Engineer: A phenylalanine stands on one helix of the target, a DNA-binding protein from the TACK group of archaea, in a site that also offers acidic side chains and a loop bearing prolines and leucines.

The target sequence is: MPGYWRREALRWLEDPEEDLSVAEDLLRLGHYAASCFHSQQAAKKAVKAALYDREVEARGHSIQELLSLLARVAGVDVGGLGDDARLLDRHYAPTRYPNLHPGVPLPAHKLYGRGDAEACLRAARNVLSFVRGLLRP

The starting binder, a 64-residue miniprotein, is: SKYSDEQLLQRMINSEGFSDEIYELMMKAAEKKGFDIVTLFMELYDNEDMSDEDFKKALKELLK

Modelled complex:
């Protein structure tokens, strides 16, 4: 029977699929920054699922750091995901309430193009594909 | 698949496990402040450690 950690790993992996689906729809509707954000969320949740599968509680927001931890814990090479992780980490913005003022421009999301969103989505798919291959039976 | 911004907001909120009250507060805050609802979500929630109560508190503060 699958144990607690295995059930949690599978739960975390299901959330990334929905985040990725949301990112795809946001891209179609021209919300490129939001698409990148949800792509980043999908990849982060997937890496956390792989860590939970190895009974390691993962905290934090950096995909690069989470992958580094996964490499040590699982004894695997994650070097093929380095560029993907760096790209996705650029779209993490750990800001709480500092830019929510009436009339203040939101410049970061205004600089995103379709190509940025497509690159993020592709990077997230690479991370999810790697994690699916890494989850233990 | 075609989604309005309102439908996408609901999916974004559901995918993060937040309550329906978050959706209602988001809609009110976006209307009152003139923010796009997707943009408001992006600016307010970009930290996975944010609890439902933290999110509600931030939205209620914004509505003051």
């Amino acid at each position: 029977m699958p144990g607690y950690w295995r059930r949690e790993a599978l739960r975390w992996l299901e959330d990334p699929e929905e985040d990725l689906s949301v990112a795809e729809d946001l891209l179609r509707l021209g919300h490129y920054a939001a698409s990148c954000f949800h792509s980043q969320q999908a990849a982060k949740k997937a890496v956390k699922a792989a860590l939970y599968d190895r009974e390691v509680e993962a905290r934090g927001h950096s995909i690069q750091e989470l992958l580094s931890l996964l490499a040590r814990v699982a004894g695997v090479d994650v070097g093929g995901l380095g560029d993907d992780a760096r790209l996705l980490d650029r779209h993490y913005a750990p800001t709480r309430y500092p830019n929510l003022h009436p009339g203040v421009p939101l410049p970061a999301h205004k600089l995103y193009g379709r190509g940025d969103a497509e690159a993020c989505l592709r990077a997230a798919r690479n991370v999810l594909s790697f994690v699916r291959g890494l989850l233990r039976p | 698949s075609k989604y309005s911004d309102e439908q996408l907001l609901q999916r974004m909120i559901n995918s993060e496990g937040f309550s329906d009250e978050i959706y209602e507060l988001m809609m009110k805050a976006a209307e009152k402040k003139g923010f796009d609802i997707v943009t408001l979500f992006m600016e307010l929630y970009d930290n996975e450690d944010m609890s439902d109560e933290d999110f509600k508190k931030a939205l209620k503060e914004l509505l003051k």

Analyst: That is the target's Phe37. All structures and binding effects here are computed, so treat them as reasonable guesses rather than measurements.

Engineer: Each round mutates the working design, at first the starting binder. Take Y45M+D46A+M50L. Binder Tyr45 rests on target Phe37, Asp46 hydrogen-bonds to target Thr95's backbone, and Met50 touches target Tyr97. Is binding predicted to strengthen or weaken?

Analyst: To weaken, and the complex has no reliable placement. Three loop contacts change together, so none can be singled out.

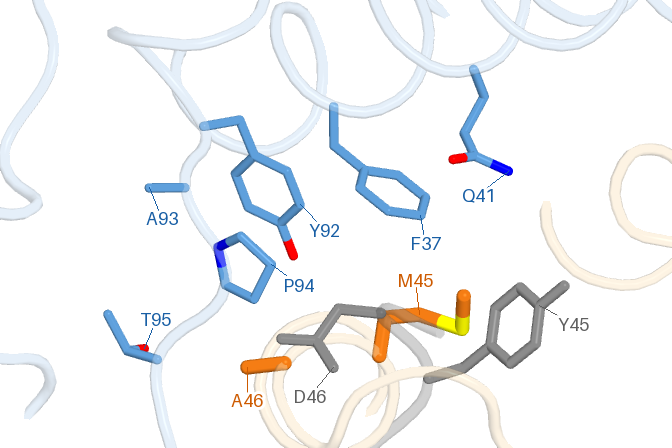
D46A and Y45M near target Phe37 and Thr95, with old side chains gray, new ones orange and target residues blue. Only one of the repeated predictions is pictured each time, with dashes for its possible hydrogen bonds; some don't hold up in repeat predictions, and the text doesn't count them.

Engineer: In M42I+Y45K+A58V, binder Met42 lies on target Ala34 and Phe37, Tyr45 on Phe37, and Ala58 on Tyr97. Would this disrupt binding?

Analyst: No, predicted binding looks undisturbed, and the working design stays. Ile42 keeps both partners and adds target Ala33, while Val58 has no steady contact. Lys45 still leans on Phe37, presumably through its hydrocarbon stem, so an aromatic ring seems optional there.

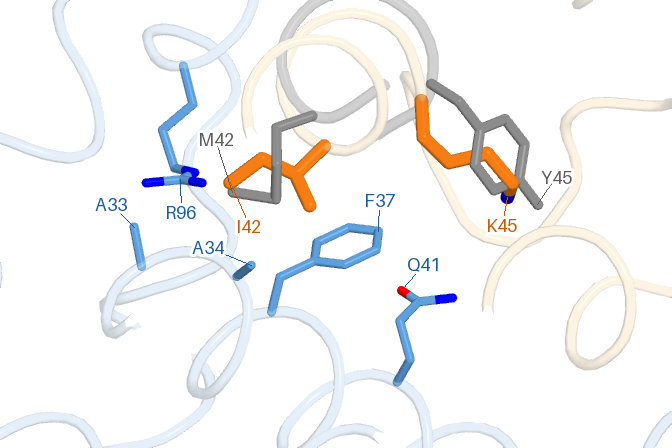
M42I and Y45K beside target Ala33, Ala34 and Phe37.

Engineer: With M12L+L62A, binder Met12 sits against target His38, and Leu62 grazes target Leu100. Would the variant bind less well?

Analyst: Yes, less well by prediction, with its position uncertain. Branched leucine may fit worse than flexible methionine, or Ala62 may loosen the binder's own packing.

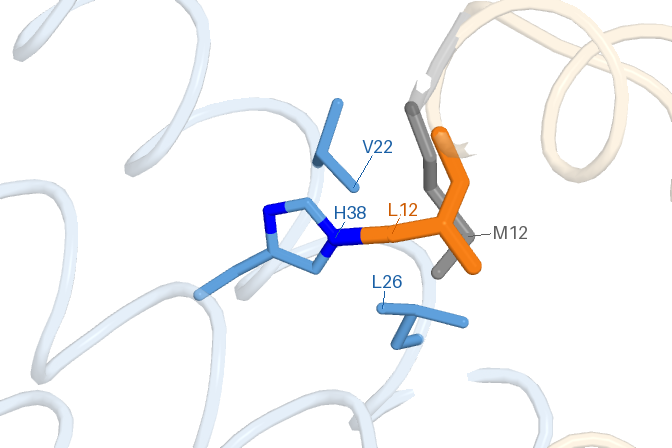
M12L among target Val22, Leu26 and His38.

Engineer: Next is R11S+L44A+E48K. Binder Arg11 forms salt bridges with target Glu18 and Asp25, hydrogen-bonds to Ser21 and covers Val22. Binder Leu44 touches target Tyr97 and Leu100, and Glu48 pairs with target Lys48 and touches His61. Stronger or weaker?

Analyst: Predicted weaker, with no settled arrangement. Serine cannot bridge two acids, alanine offers less nonpolar surface, and the new lysine would face a like charge. Any could contribute.

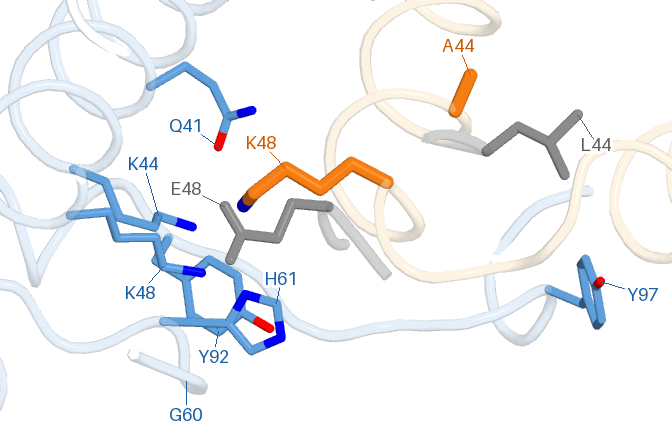
E48K and L44A laid onto the earlier pose, near target Lys48, His61 and Tyr97.

Engineer: R11E+K33R+E48H changes the same two salt-bridging residues, plus binder Lys33, which brushes target Pro102. Is binding disrupted?

Analyst: Yes, in the prediction, which cannot place the binder with confidence. Glutamate beside target Glu18 and Asp25 plausibly turns attraction into repulsion, though it isn't tested alone.

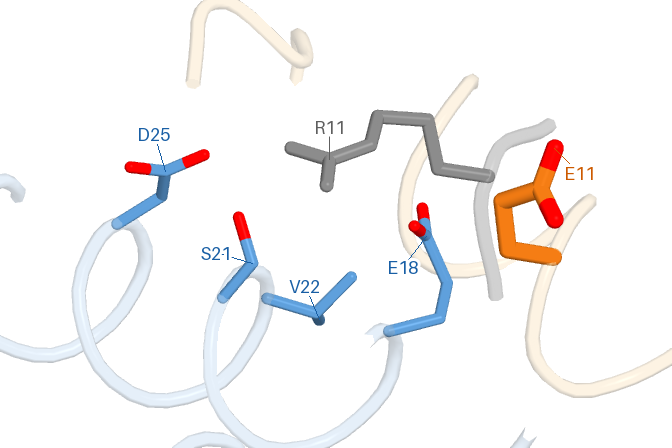
R11E beside target Glu18, Ser21, Val22 and Asp25.

Engineer: R11N+F41E+E48R again replaces those two, along with binder Phe41, which only skims target His38. Would it bind less well?

Analyst: Yes, it is expected to, and no dependable pose emerges. Asparagine lacks arginine's reach and charge, while Glu41 may put a charge into the binder's own core.

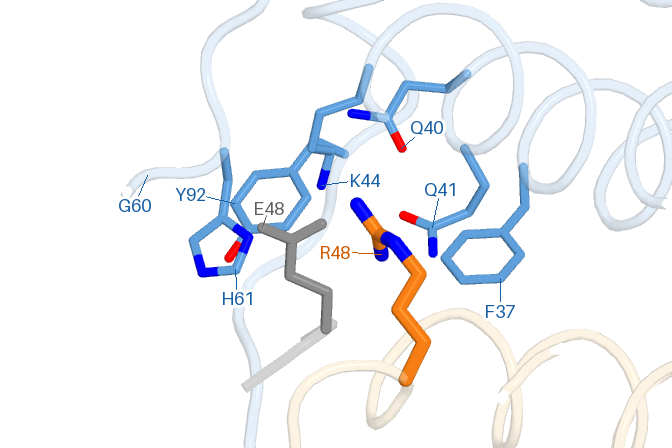
E48R laid onto the earlier pose, near target Gln41, Lys44 and His61.

Engineer: R11F+S15Q+D46L replaces binder Arg11 on the acidic patch, Ser15, which hydrogen-bonds to target Asp19, and Asp46, bonded to target Thr95. Which way does binding move?

Analyst: It is predicted to weaken, and the docking is uncertain. Phenylalanine could cover target Val22 but cannot pair with the acids, one possible cause among the three changes.

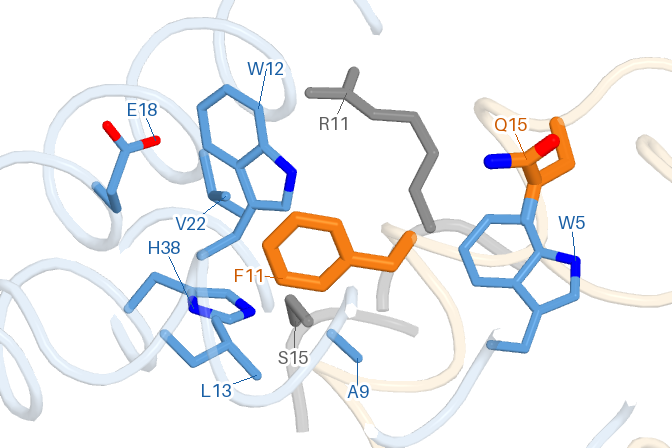
R11F and S15Q with target Trp12, Glu18, Val22 and His38.

Engineer: In Y3H+E43P, binder Tyr3 has only glancing contact with target Leu29, and Glu43 lies against target Leu100 and Leu106. Would that disrupt binding?

Analyst: Yes, modelled binding suffers and no clear pose remains. Proline lacks the backbone hydrogen a helix needs, so it may distort the binder's third helix.

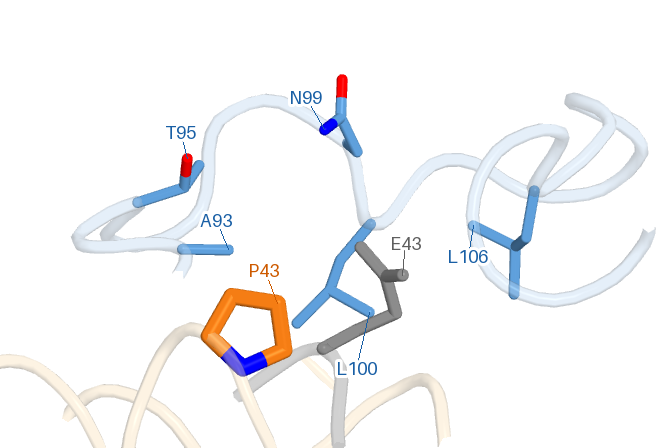
E43P laid onto the earlier pose, near target Thr95, Leu100 and Leu106.

Engineer: Consider E16Q+D46V. Binder Glu16 pairs with target Lys45 but sits near the like charge of Asp19, and Asp46 has its bond to target Thr95. Would it bind less well?

Analyst: No, it is predicted to bind far better, and becomes the working design. Gln16 lies on target Phe37, and Val46 on Thr95 and Arg96. Binder Glu43 and Leu44 reach target Pro98, and Asp49 hydrogen-bonds to His61. Relief of repulsion and added nonpolar contact may both help. Alanine and leucine at 46 appeared in weaker combinations, so removing that aspartate is no guarantee.

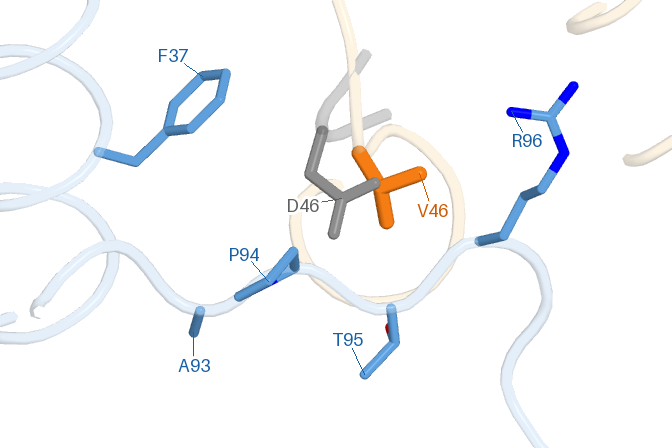
D46V beside target Pro94, Thr95 and Arg96.

Engineer: From there, take L8A+E43F+V46D. Binder Leu8 nestles against target Asp25, Leu26 and Leu29, Glu43 against Pro98, Leu106 and Pro107, and Val46 against Thr95 and Arg96. Stronger or weaker?

Analyst: Predicted much weaker, without a trustworthy pose. Alanine probably leaves a gap by the target leucines, but the bulky Phe43 and restored aspartate cloud the attribution.

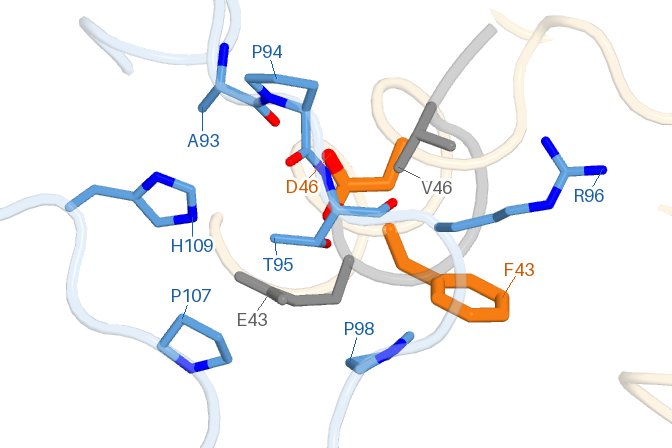
E43F and V46D laid onto the earlier pose, near target Thr95, Arg96, Pro98 and Pro107.

Engineer: In F35Y+Y45L, binder Phe35 contacts target Leu100 and Leu106, and Tyr45 contacts Phe37. Is binding disrupted?

Analyst: No, predicted binding improves, and both mutations carry forward. Tyr35 keeps target Leu100, and Leu45 keeps Phe37. Binder Glu48 loses its salt bridge to target Lys48 but gains a hydrogen bond to Gln41 and contact with Tyr92. Leucine may let the loop settle differently, though the contacts don't clearly explain the gain.

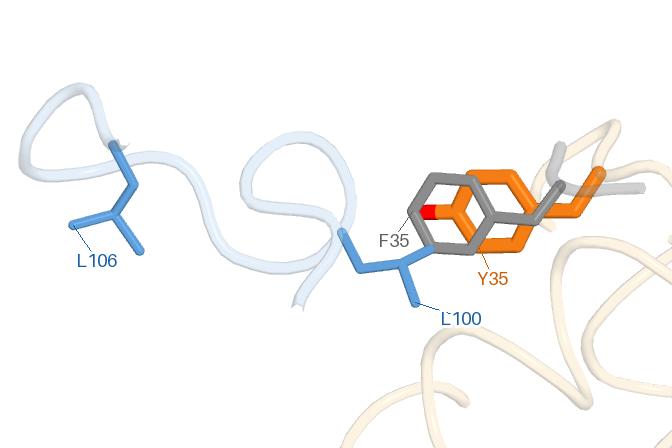
F35Y beside target Leu100 and Leu106.

Engineer: Q16I+M42N alters two binder residues on target Phe37, with Met42 also touching Ala34. Would it bind less well?

Analyst: Yes, far less well by prediction, with no secure placement. Isoleucine was tolerated at 42, so polar asparagine on this nonpolar patch is a reasonable suspect, although Ile16 may share responsibility.

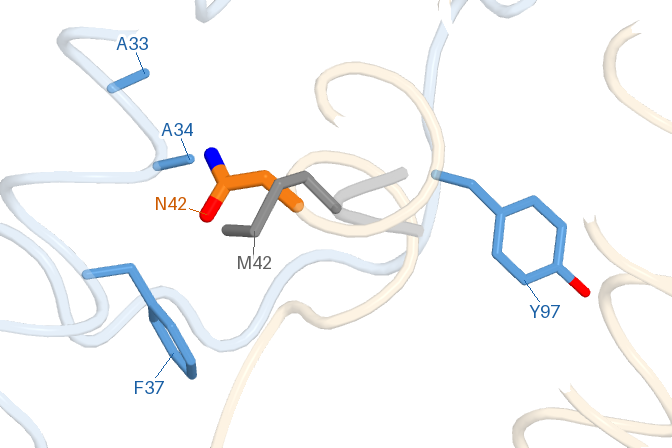
M42N facing target Ala33, Ala34 and Phe37.

Engineer: In M12L+E43Q, binder Met12 now spans target Leu26 and His38, and Glu43 touches Tyr97 and Leu100. Does binding strengthen or weaken?

Analyst: It is predicted to weaken sharply. Leu12 keeps target His38 but trades Leu26 for Val22, and binder Leu8 loses target Asp25. Gln43 hydrogen-bonds to target Asn99's backbone and touches Leu100 and Leu106. These contacts hardly explain the drop. Both M12L variants fare worse, which suggests methionine fits better without proving it.

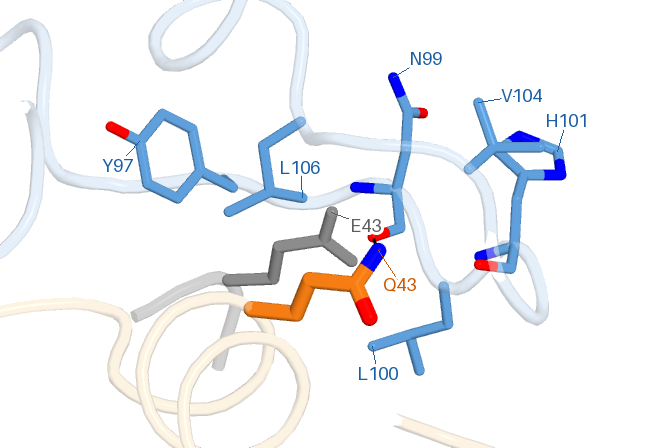
E43Q near target Tyr97, Asn99, Leu100 and Leu106.

Engineer: Now S15T+V38I+T39D. Binder Ser15 hydrogen-bonds to target Asp19 and, through backbone, to Lys45. Val38 touches target His31, and Thr39 scarcely reaches Tyr97. Would this disrupt binding?

Analyst: No, computed binding is enhanced, and this becomes the working design. Thr15 keeps the backbone bond and rests on target Asp19 and His38, while Ile38 stays on His31. Asp39 touches target Leu106 and hydrogen-bonds to His109, and binder Tyr35 gains a bond to target His101's backbone. Snugger packing and new polar anchors may share the credit.

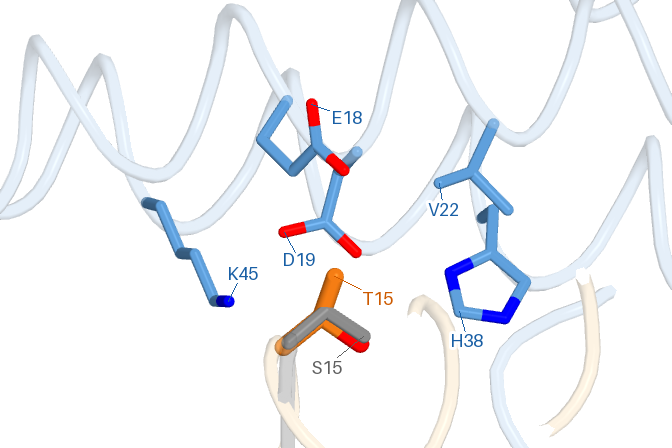
S15T among target Asp19, His38 and Lys45.

Engineer: In Y3E+R11M+Q16Y, binder Tyr3 lies on target Asp25, Arg11 holds its network around Glu18 and Asp25, and Gln16 just brushes Phe37 and Gln41. Would it bind less well?

Analyst: Yes, the prediction is far poorer. Met11 retains only target Val22, Glu3 has no lasting contact, and Tyr16 hydrogen-bonds to target Gln41. Binder Glu48 regains its bridge to target Lys48. These gains apparently cannot offset the losses at the acidic patch.

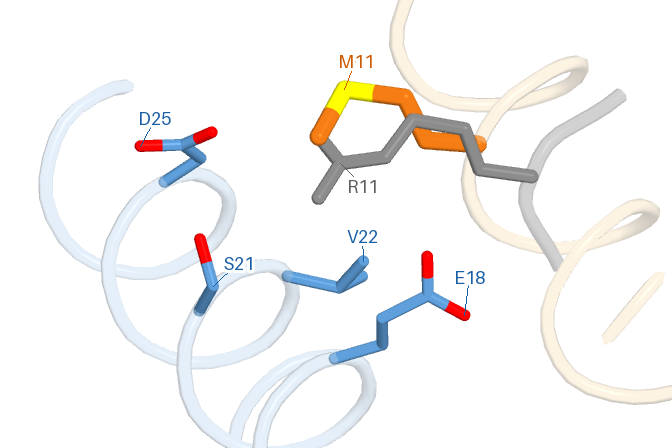
R11M beside target Glu18, Ser21, Val22 and Asp25.

Engineer: R11Y+D36Y+L40E replaces binder Arg11 at that patch, Asp36, in faint contact with target His31, and Leu40, which sits on target Leu100. Stronger or weaker?

Analyst: Predicted much weaker, with the pose unresolved. Tyrosine supplies no positive charge for the acids, and glutamate is probably a poor partner for a leucine.

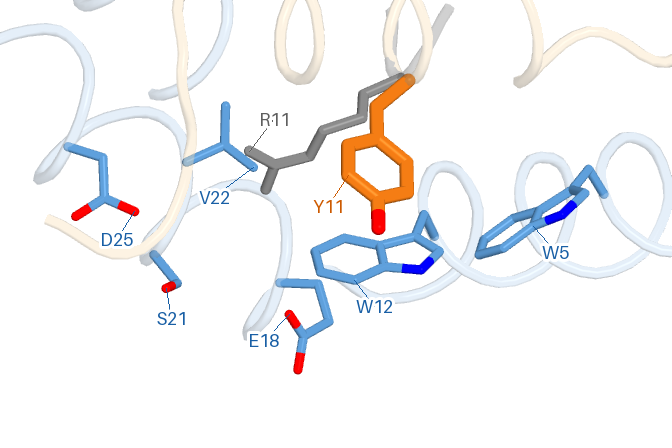
R11Y near target Glu18, Ser21, Val22 and Asp25.

Engineer: Which design is best overall?

Analyst: The one carrying S15T+E16Q+F35Y+V38I+T39D+Y45L+D46V. It is predicted to bind far better than the starting binder, with a confidently modelled interface.

Its sequence is: SKYSDEQLLQRMINTQGFSDEIYELMMKAAEKKGYDIIDLFMELLVNEDMSDEDFKKALKELLK

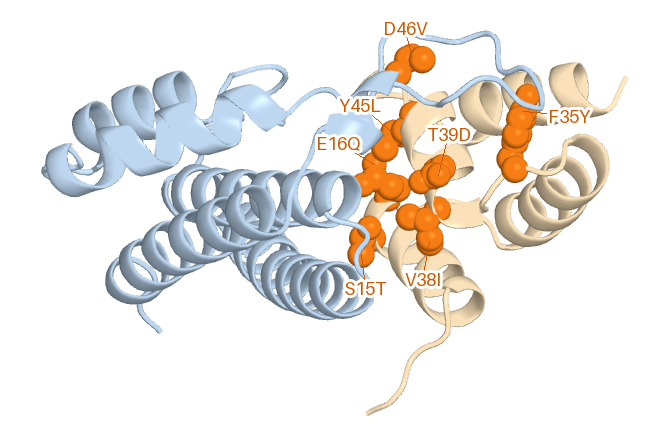
The final complex, with the target pale blue, the binder pale orange and side chains that differ from the start as orange spheres.

Engineer: What does this target want from a binder?

Analyst: The predictions favor arginine at binder position 11, bridging target Glu18 and Asp25. Every variant replacing it fares worse, though always with other mutations present. Nearby, they favor binder Leu8 and Met12 against target Leu26, and a compact Thr15 by Asp19 and His38.

Target Phe37 and Pro94 suit nonpolar side chains, here binder Met42 and Leu45. Target Leu100 is covered by binder Tyr35, Leu40, Glu43 and Leu44. Polar anchors complete the interface: binder Asp5 to target His31, Asp39 to His109, Glu43 to Thr95, and Glu48 to Gln40, Gln41 and Lys44. Uncharged Gln16 and Val46 are favored as a pair, although neither remains a firm contact.

With the caution that mutations come in groups, the predictions argue against an acid at binder position 11, a base at 48, shrinking Leu8, swapping Met12 for leucine, polar residues at 40 or 42, and proline within the third helix.